Scientist: The target is a ribonuclease P protein component from a Rhodobiaceae bacterium: MSSLIKQKNSLDKQQRIERVVKRSDFIRASKTKPIISRGIILQIFKRGNEENPRYGITVTKKIGNAIIRNRIKRRLRHAIKQLLPKYGKSGYDYILIATNEIHNLTWKDILEEIVNALEGTSE

The starting design is a 66-residue minibinder: QNFLYSPEVLRDYLAAVPNPTEAEVERMVKIREALEKRFEKGELSNEQMGLVHEIADKIDAYRAQQ

The predicted pose of the binder on its target:
């Protein structure tokens, strides 16, 4: 039962990975112990339900102007959407926060740093 | 369009349009949107996705000049 569900989710590239939109949900996740990686901070909140994993992205004005922030948000959105089908758990919120070191990261680096953060929680 | 399928095609496209006009930017938006849909289906390599990001950067740079 469990393995069939997981296999179906990995085969369904279109499975719903939803976006966190409410400010209160970002605040809730911000109270968890952060996982710090190069260029990103990952916050994970267990909602305790069977709904799809969700993601949120925070890029503050300290990181750059609106053009720079949009560039970073686009890359973080793509990275988390690519990775959550494999790493994401139902009923969890995953918030990525950009830090200044992200300016030094390529697309491949961003993927690796998020994987490192996600794998650090699998234990 | 054939440049949607390989890193070489995407690199050649980007090299051919170093300073896009408004019409070329509108085409780039559609190309980026089409490639993002393929990305959502798991159909792009990391190299292709890096080139999609370069297209997005050119769109952003053009709009910043407006």
């Amino acid at each position: 039962m469990s393995s069939l569900i997981k296999q179906k989710n990995s085969l369904d590239k279109q499975q719903r990975i939803e976006r966190v939109v409410k400010r209160s949900d970002f605040i809730r996740a911000s109270k968890t112990k952060p996982i710090i990686s190069r260029g990103i901070i990952l916050q994970i909140f267990k909602r305790g339900n069977e709904e799809n994993p969700r993601y949120g992205i925070t890029v503050t004005k300290k990181i750059g102007n609106a053009i720079i922030r949009n560039r970073i948000k686009r890359r973080l959105r793509h990275a988390i959407k690519q990775l959550l089908p494999k790493y994401g758990k139902s009923g969890y919120d995953y918030i990525l926060i950009a830090t200044n070191e992200i300016h030094n990261l390529t697309w491949k680096d961003i993927l690796e740093e998020i994987v490192n953060a996600l794998e650090g929680t699998s234990e | 369009q054939n440049f949607l399928y390989s890193p070489e095609v995407l690199r050649d496209y980007l090299a051919a349009v170093p300073n896009p006009t408004e019409a070329e930017v509108e085409r780039m938006v559609k190309i980026r949107e089409a490639l993002e849909k393929r990305f959502e289906k798991g159909e792009l390599s990391n190299e292709q996705m890096g080139l999609v990001h370069e297209i997005a950067d050119k769109i952003d740079a053009y709009r910043a000049q407006q």

How does it sit?

Colleague: All the structures and binding effects here are computed, and none is measured. The binder lies against a helical, positively charged patch. From its second helix, Glu36 and Phe39 meet target His78, Glu40 pairs with target Lys81, and Arg32 sits near the like-charged target Arg74. From its third, Met49 and His53 touch target His78 and Trp107, Ala56 rests on target Arg74, and Asp57 and Asp60 form salt bridges with target arginines.

Scientist: What happens with alanine in place of Val9 and methionine in place of His53?

Colleague: This step is predicted to weaken binding greatly, leaving no reliable pose. Val9, in the first helix, has no lasting target contact, while His53 lies against target Arg74, Arg75 and Trp107 and hydrogen-bonds to His78. Either change could be responsible.

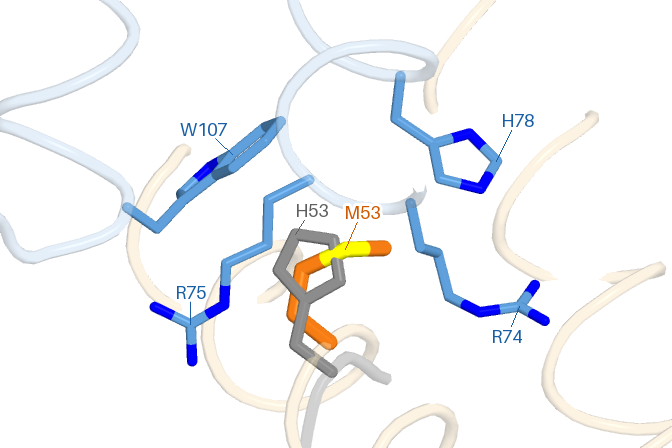
Methionine in place of His53 near target Arg74, Arg75, His78 and Trp107, with the old side chain gray, the new orange and target residues blue. Dashes in these pictures mark polar contacts in a single prediction; the discussion ignores those that don't recur across predictions.

Scientist: And leucine in place of His53?

Colleague: That is predicted to strengthen binding. Leucine gives up the hydrogen bond to target His78 but still packs against Arg74, Arg75 and Trp107. It probably suits the aromatic ring and the arginines' hydrocarbon stems. This becomes the parent, the design on which changes are made until another improves on it.

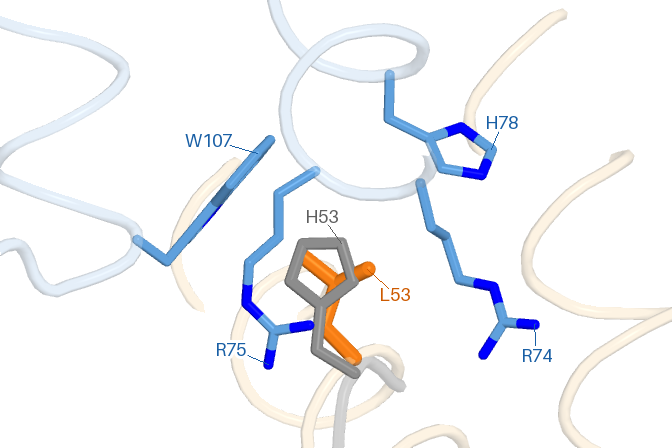
Leucine in place of His53 near target Arg74, Arg75, His78 and Trp107.

Scientist: What about methionine in place of Glu40 with glycine in place of Ala56?

Colleague: Predicted binding weakens sharply, and the binder's placement becomes uncertain. Methionine cannot form the salt bridge to target Lys81, while glycine removes the methyl group against target Arg74 and may loosen the helix.

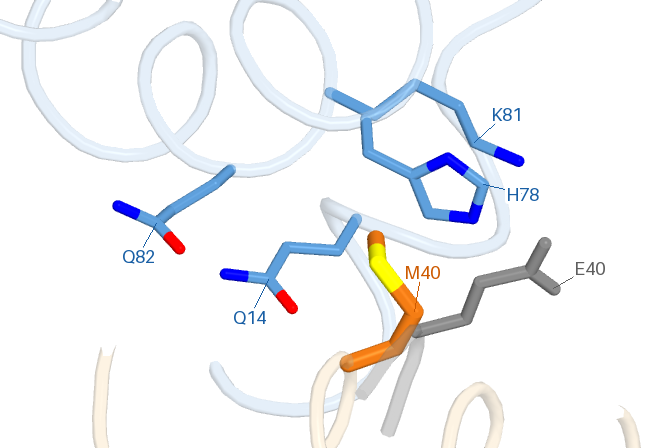
Methionine in place of Glu40 near target Gln14, His78, Lys81 and Gln82.

Scientist: Glutamine in place of Glu36?

Colleague: It is predicted to weaken binding severely, with no dependable pose. In the parent, Glu36 rests against target His78. Glutamine is similar in size, which suggests that the negative charge matters beside this basic surface.

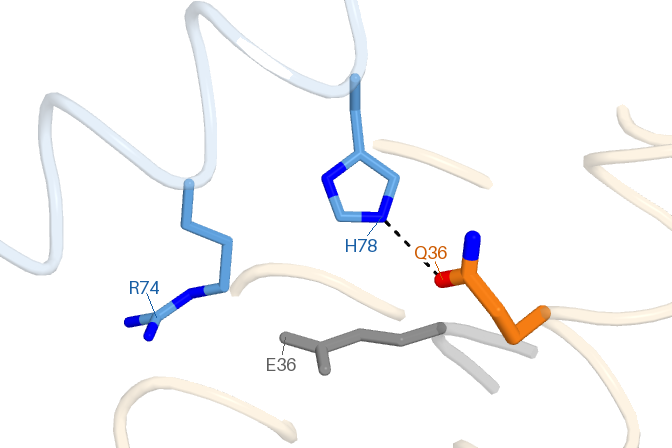
Glutamine in place of Glu36 near target Arg74 and His78.

Scientist: How does tyrosine in place of Met49 fare?

Colleague: Binding is predicted to weaken greatly, and no clear arrangement emerges. Flexible methionine fits against target His78 and Trp107, where a rigid ring may be too bulky.

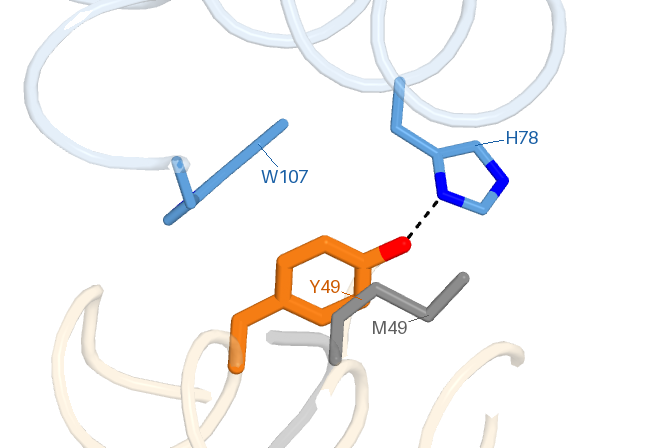
Tyrosine in place of Met49 near target His78 and Trp107.

Scientist: What of proline in place of Glu22 and valine in place of Asn46?

Colleague: Together they are predicted to strengthen binding greatly, and both enter the parent. Position 22, in the second helix, makes no steady contact either way. Position 46, in the third, keeps its backbone hydrogen bond to target Trp107 and its packing against Leu111, so the contacts don't explain the gain. Valine may suit that leucine better, or proline may steady the start of its helix.

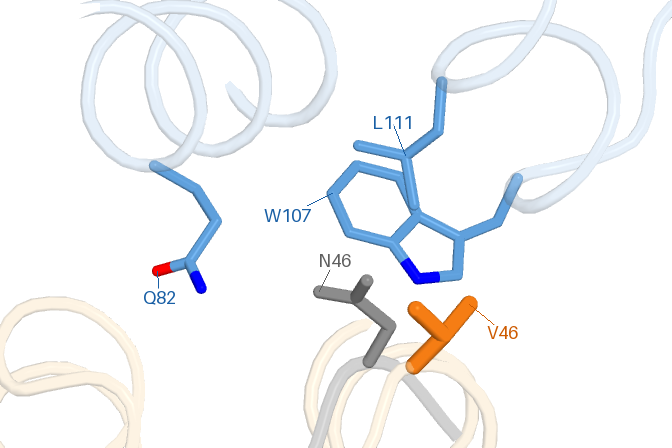
Valine in place of Asn46 near target Gln82, Trp107 and Leu111.

Scientist: Phenylalanine in place of Glu36, with leucine in place of Phe39?

Colleague: The pair is predicted to weaken binding heavily, without a trustworthy pose. In this parent, Glu36 hydrogen-bonds to target His78, and Phe39 touches target His78, Gln82 and Trp107. Losing either the acid or the ring from its position could account for it.

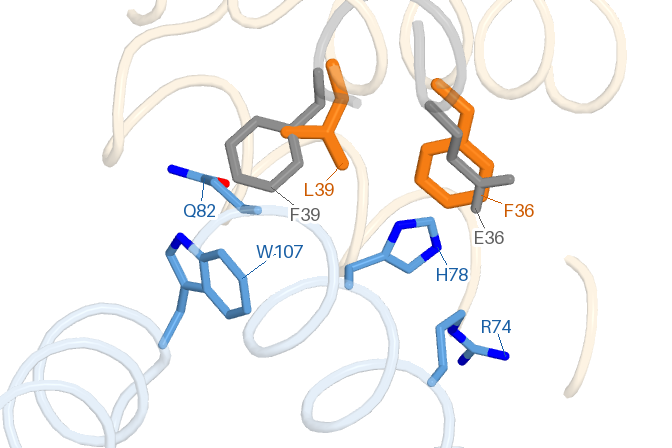
Leucine in place of Phe39 and phenylalanine in place of Glu36 near target Arg74, His78, Gln82 and Trp107.

Scientist: Serine in place of Leu53 and tryptophan in place of Ala56?

Colleague: Modelled binding is far weaker, and the pose is unresolved. Small, polar serine probably cannot replace leucine against target Arg74, Arg75 and Trp107, while tryptophan may crowd Arg74.

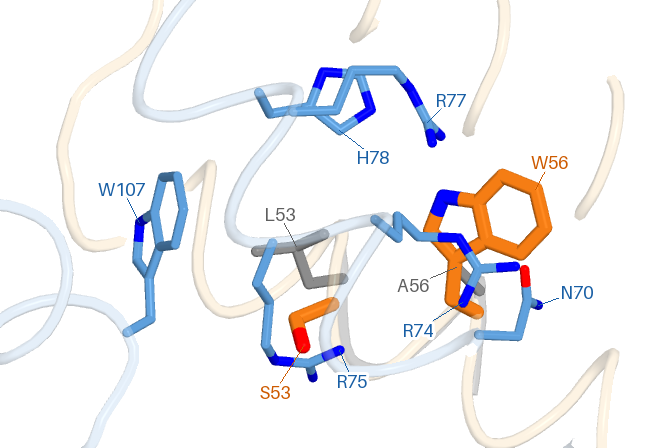
Serine in place of Leu53 and tryptophan in place of Ala56, laid onto the parent's pose near target Asn70, Arg74, Arg75, Arg77, His78 and Trp107.

Scientist: What comes of methionine in place of Phe39 and glutamine in place of Glu54?

Colleague: They are predicted to weaken binding greatly. Met39 touches target His78 and makes a backbone hydrogen bond with Gln82, but lacks the ring's packing against Gln82 and Trp107. Nearby packing shifts, and binder Glu36 loses its hydrogen bond. Position 54, in the third helix, only grazes target Arg75 either way, though its lost charge could contribute.

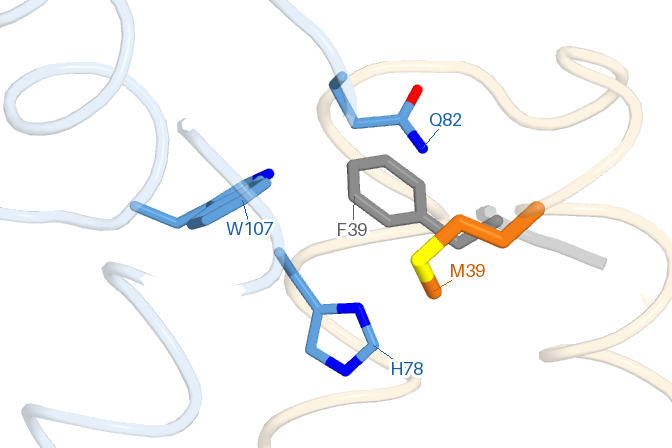
Methionine in place of Phe39 near target His78, Gln82 and Trp107.

Scientist: And glutamine in place of Glu36 on the current parent?

Colleague: Here it is predicted to weaken binding, though less drastically than before. Glutamine keeps the hydrogen bond to target His78 but not the packing. Binder Leu53 gains contact with that histidine, while Phe39 leaves target Trp107 and Glu40 loses its salt bridge. Hydrogen bonding alone seems insufficient here.

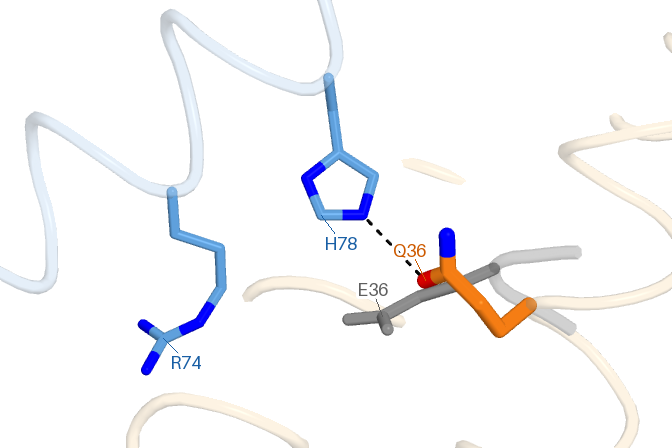
Glutamine in place of Glu36 beside target Arg74 and His78.

Scientist: Arginine in place of Lys41?

Colleague: Predicted binding is about the same, so the parent stays. Both residues are positive, and neither holds a target contact from this spot on the second helix.

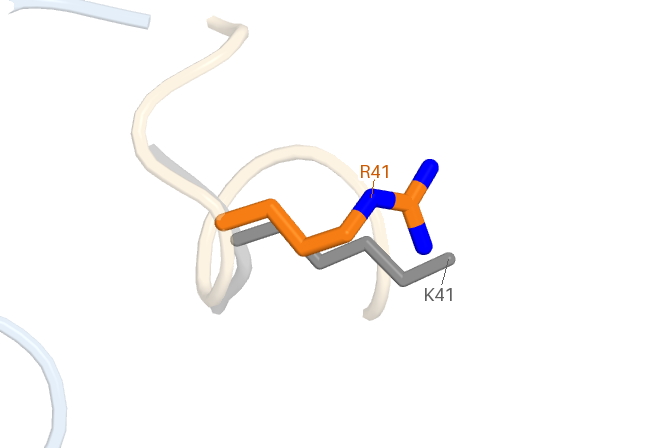
Arginine in place of Lys41, with no target residue close enough to draw.

Scientist: How about glutamate in place of Phe39 and serine in place of Asp60?

Colleague: This step is predicted to weaken binding severely, with no reliable placement. It puts a charge where the ring packs and removes the acid that hydrogen-bonds to target Asn70 and pairs with Arg74. The two effects can't be separated.

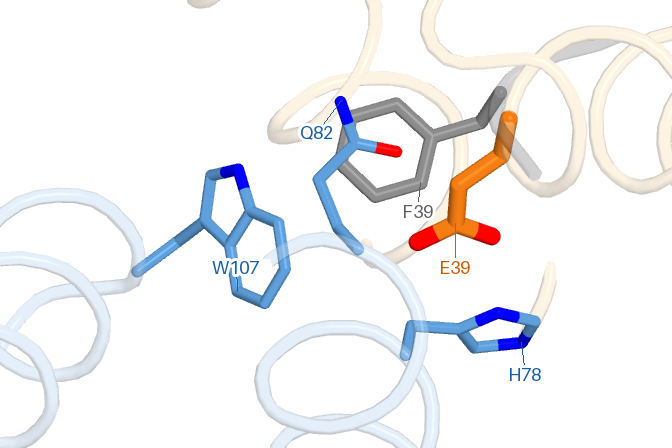
Glutamate in place of Phe39, laid onto the parent's pose near target His78, Gln82 and Trp107.

Scientist: Leucine in place of Met49, together with tyrosine in place of Leu53?

Colleague: Binding is expected to weaken greatly, and no convincing pose appears. Both parent residues lean on target Trp107. The replacements can also make hydrophobic contacts, so shape or size may be the problem at either position.

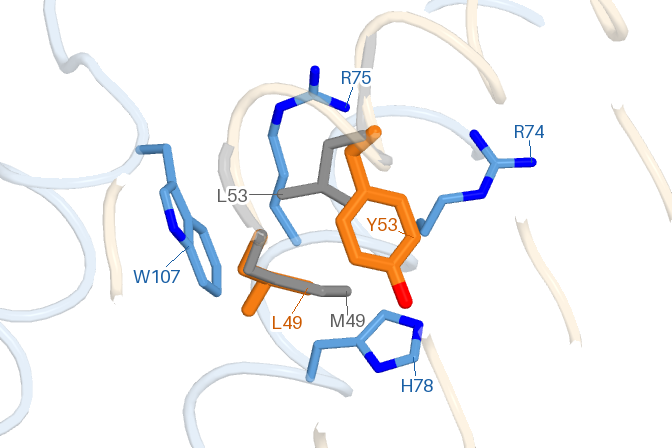
Tyrosine in place of Leu53 and leucine in place of Met49, laid onto the parent's pose near target Arg74, Arg75, His78 and Trp107.

Scientist: What does methionine in place of Ala56 do?

Colleague: It is predicted to weaken binding sharply. Methionine reaches target His78 as well as Arg74, but binder Glu36 stops packing against target His78, Phe39 leaves target Trp107, and Glu40 loses target Lys81. The longer side chain may wedge the second helix away.

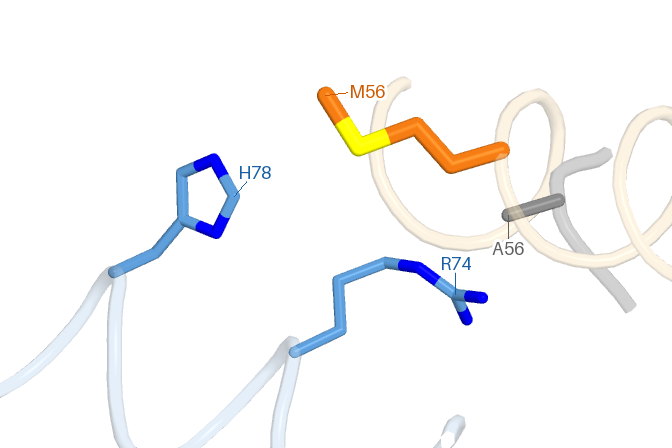
Methionine in place of Ala56 near target Arg74 and His78.

Scientist: Lysine in place of Glu40?

Colleague: Predicted binding weakens greatly. The salt bridge to target Lys81 disappears, the new lysine finds no steady partner, and binder Glu36 loses its hydrogen bond to target His78. Repulsion between the lysines is a plausible cause.

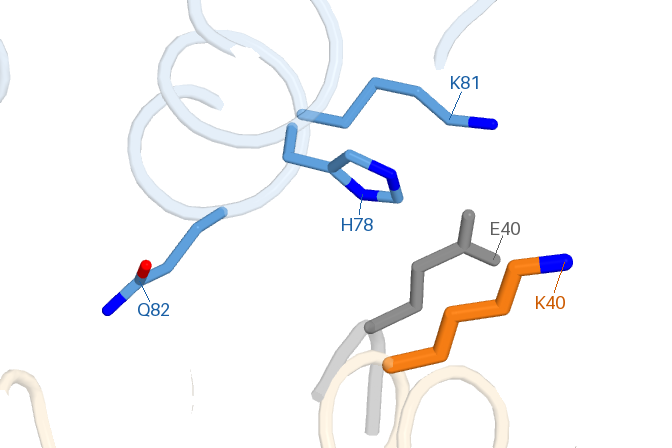
Lysine in place of Glu40 near target His78, Lys81 and Gln82.

Scientist: Isoleucine in place of Met49?

Colleague: That change is predicted to strengthen binding and joins the parent. Isoleucine keeps target His78 and Trp107 and adds Gln82. Binder Phe39 trades target Gln82 and Trp107 for Lys81, and binder Leu53 gains target His78. A compact, branched side chain seems to let its neighbours settle better.

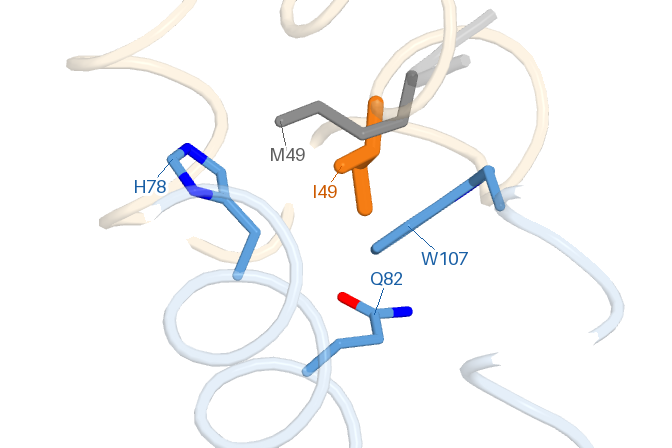
Isoleucine in place of Met49 near target His78, Gln82 and Trp107.

Scientist: What about methionine in place of Phe39 by itself?

Colleague: Alone, it is predicted to weaken binding greatly. Methionine holds target His78 but loses Lys81, and the binder's Glu36 hydrogen bond and Glu40 salt bridge go too. Binder Arg32 no longer sits close to target Arg74, but any relief of repulsion fails to compensate. The ring probably braces this region.

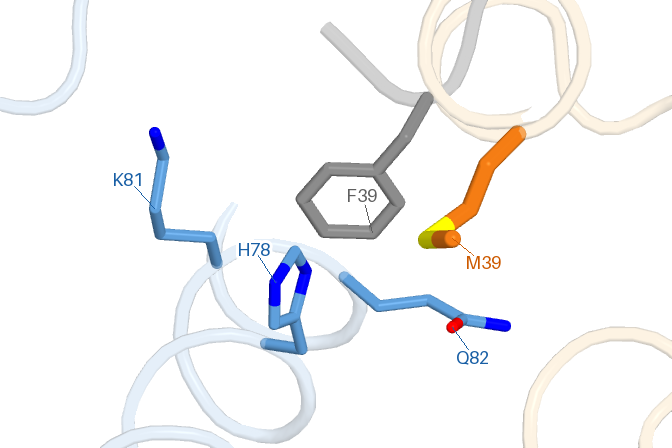
Methionine in place of Phe39 near target His78, Lys81 and Gln82.

Scientist: And leucine in place of Asp57?

Colleague: Computed binding is far weaker, with no settled pose. In the parent, Asp57 forms salt bridges with target Arg71, Arg74 and Arg75. Leucine has no charge to offer that cluster, which likely explains the loss.

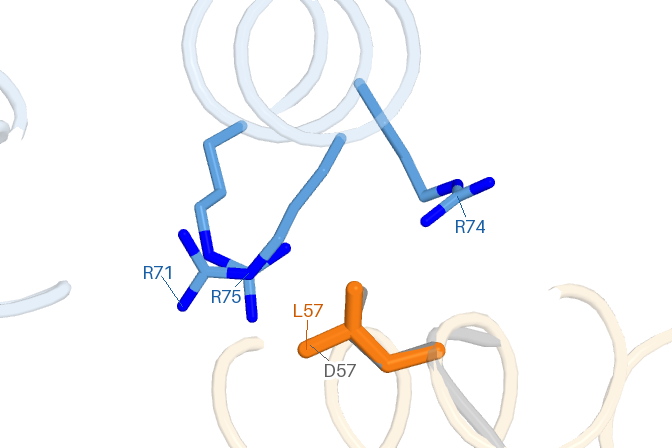
Leucine in place of Asp57, laid onto the parent's pose near target Arg71, Arg74 and Arg75.

Scientist: Arginine in place of Lys41, with alanine in place of Gln65?

Colleague: Predicted binding is essentially unchanged, and neither is kept. Arg41 only brushes target Gln14, and position 65, at the end of the third helix, has no lasting contact either way.

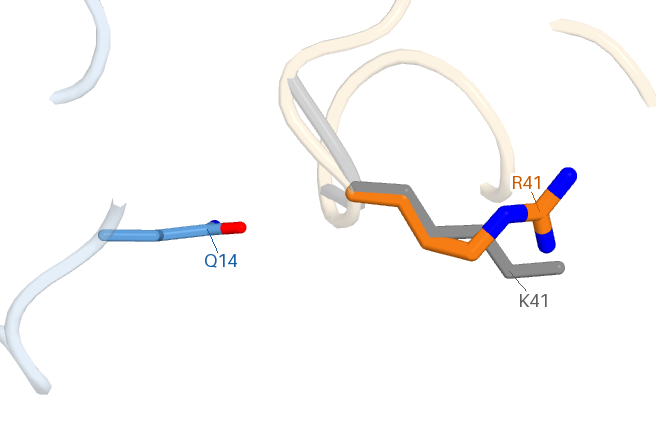
Arginine in place of Lys41 near target Gln14.

Scientist: Which design comes out best?

Colleague: The one carrying Pro22, Val46, Ile49 and Leu53, which has a confidently modelled interface and is predicted to bind far more strongly than the start: QNFLYSPEVLRDYLAAVPNPTPAEVERMVKIREALEKRFEKGELSVEQIGLVLEIADKIDAYRAQQ

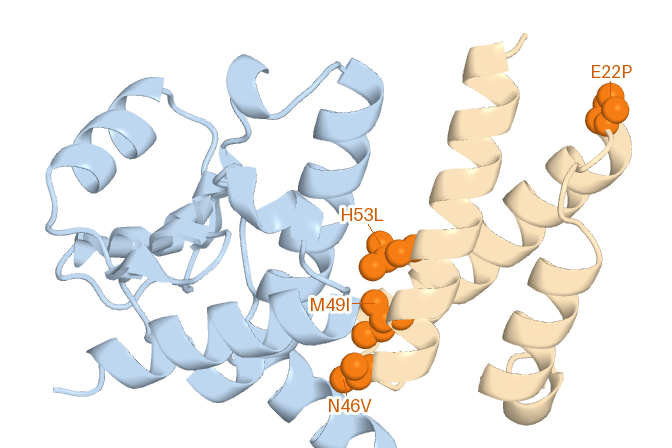
The whole final complex, with the target pale blue, the binder pale orange and side chains that differ from the start as orange spheres.

Scientist: So what does this target want from a binder?

Colleague: The predictions favor a closely fitted hydrophobic patch flanked by acids. Around target His78 and Trp107, that means an aromatic ring at binder position 39 and branched aliphatic side chains at 49 and 53, with a small alanine at 56 against target Arg74. Binder Val46, beside target Trp107 and Leu111, is favored together with Pro22, though their separate contributions are unknown.

The favored acids are Glu36 at target His78, Glu40 at target Lys81, and Asp57 among the target arginines. Asp60 also pairs with target Arg74, but no step isolates its importance.

The predictions argue against neutralizing or reversing those charges, swapping the Phe39 ring for a flexible chain, or adding bulk at 49 or 56. A larger side chain can gain a contact of its own while costing its neighbours theirs.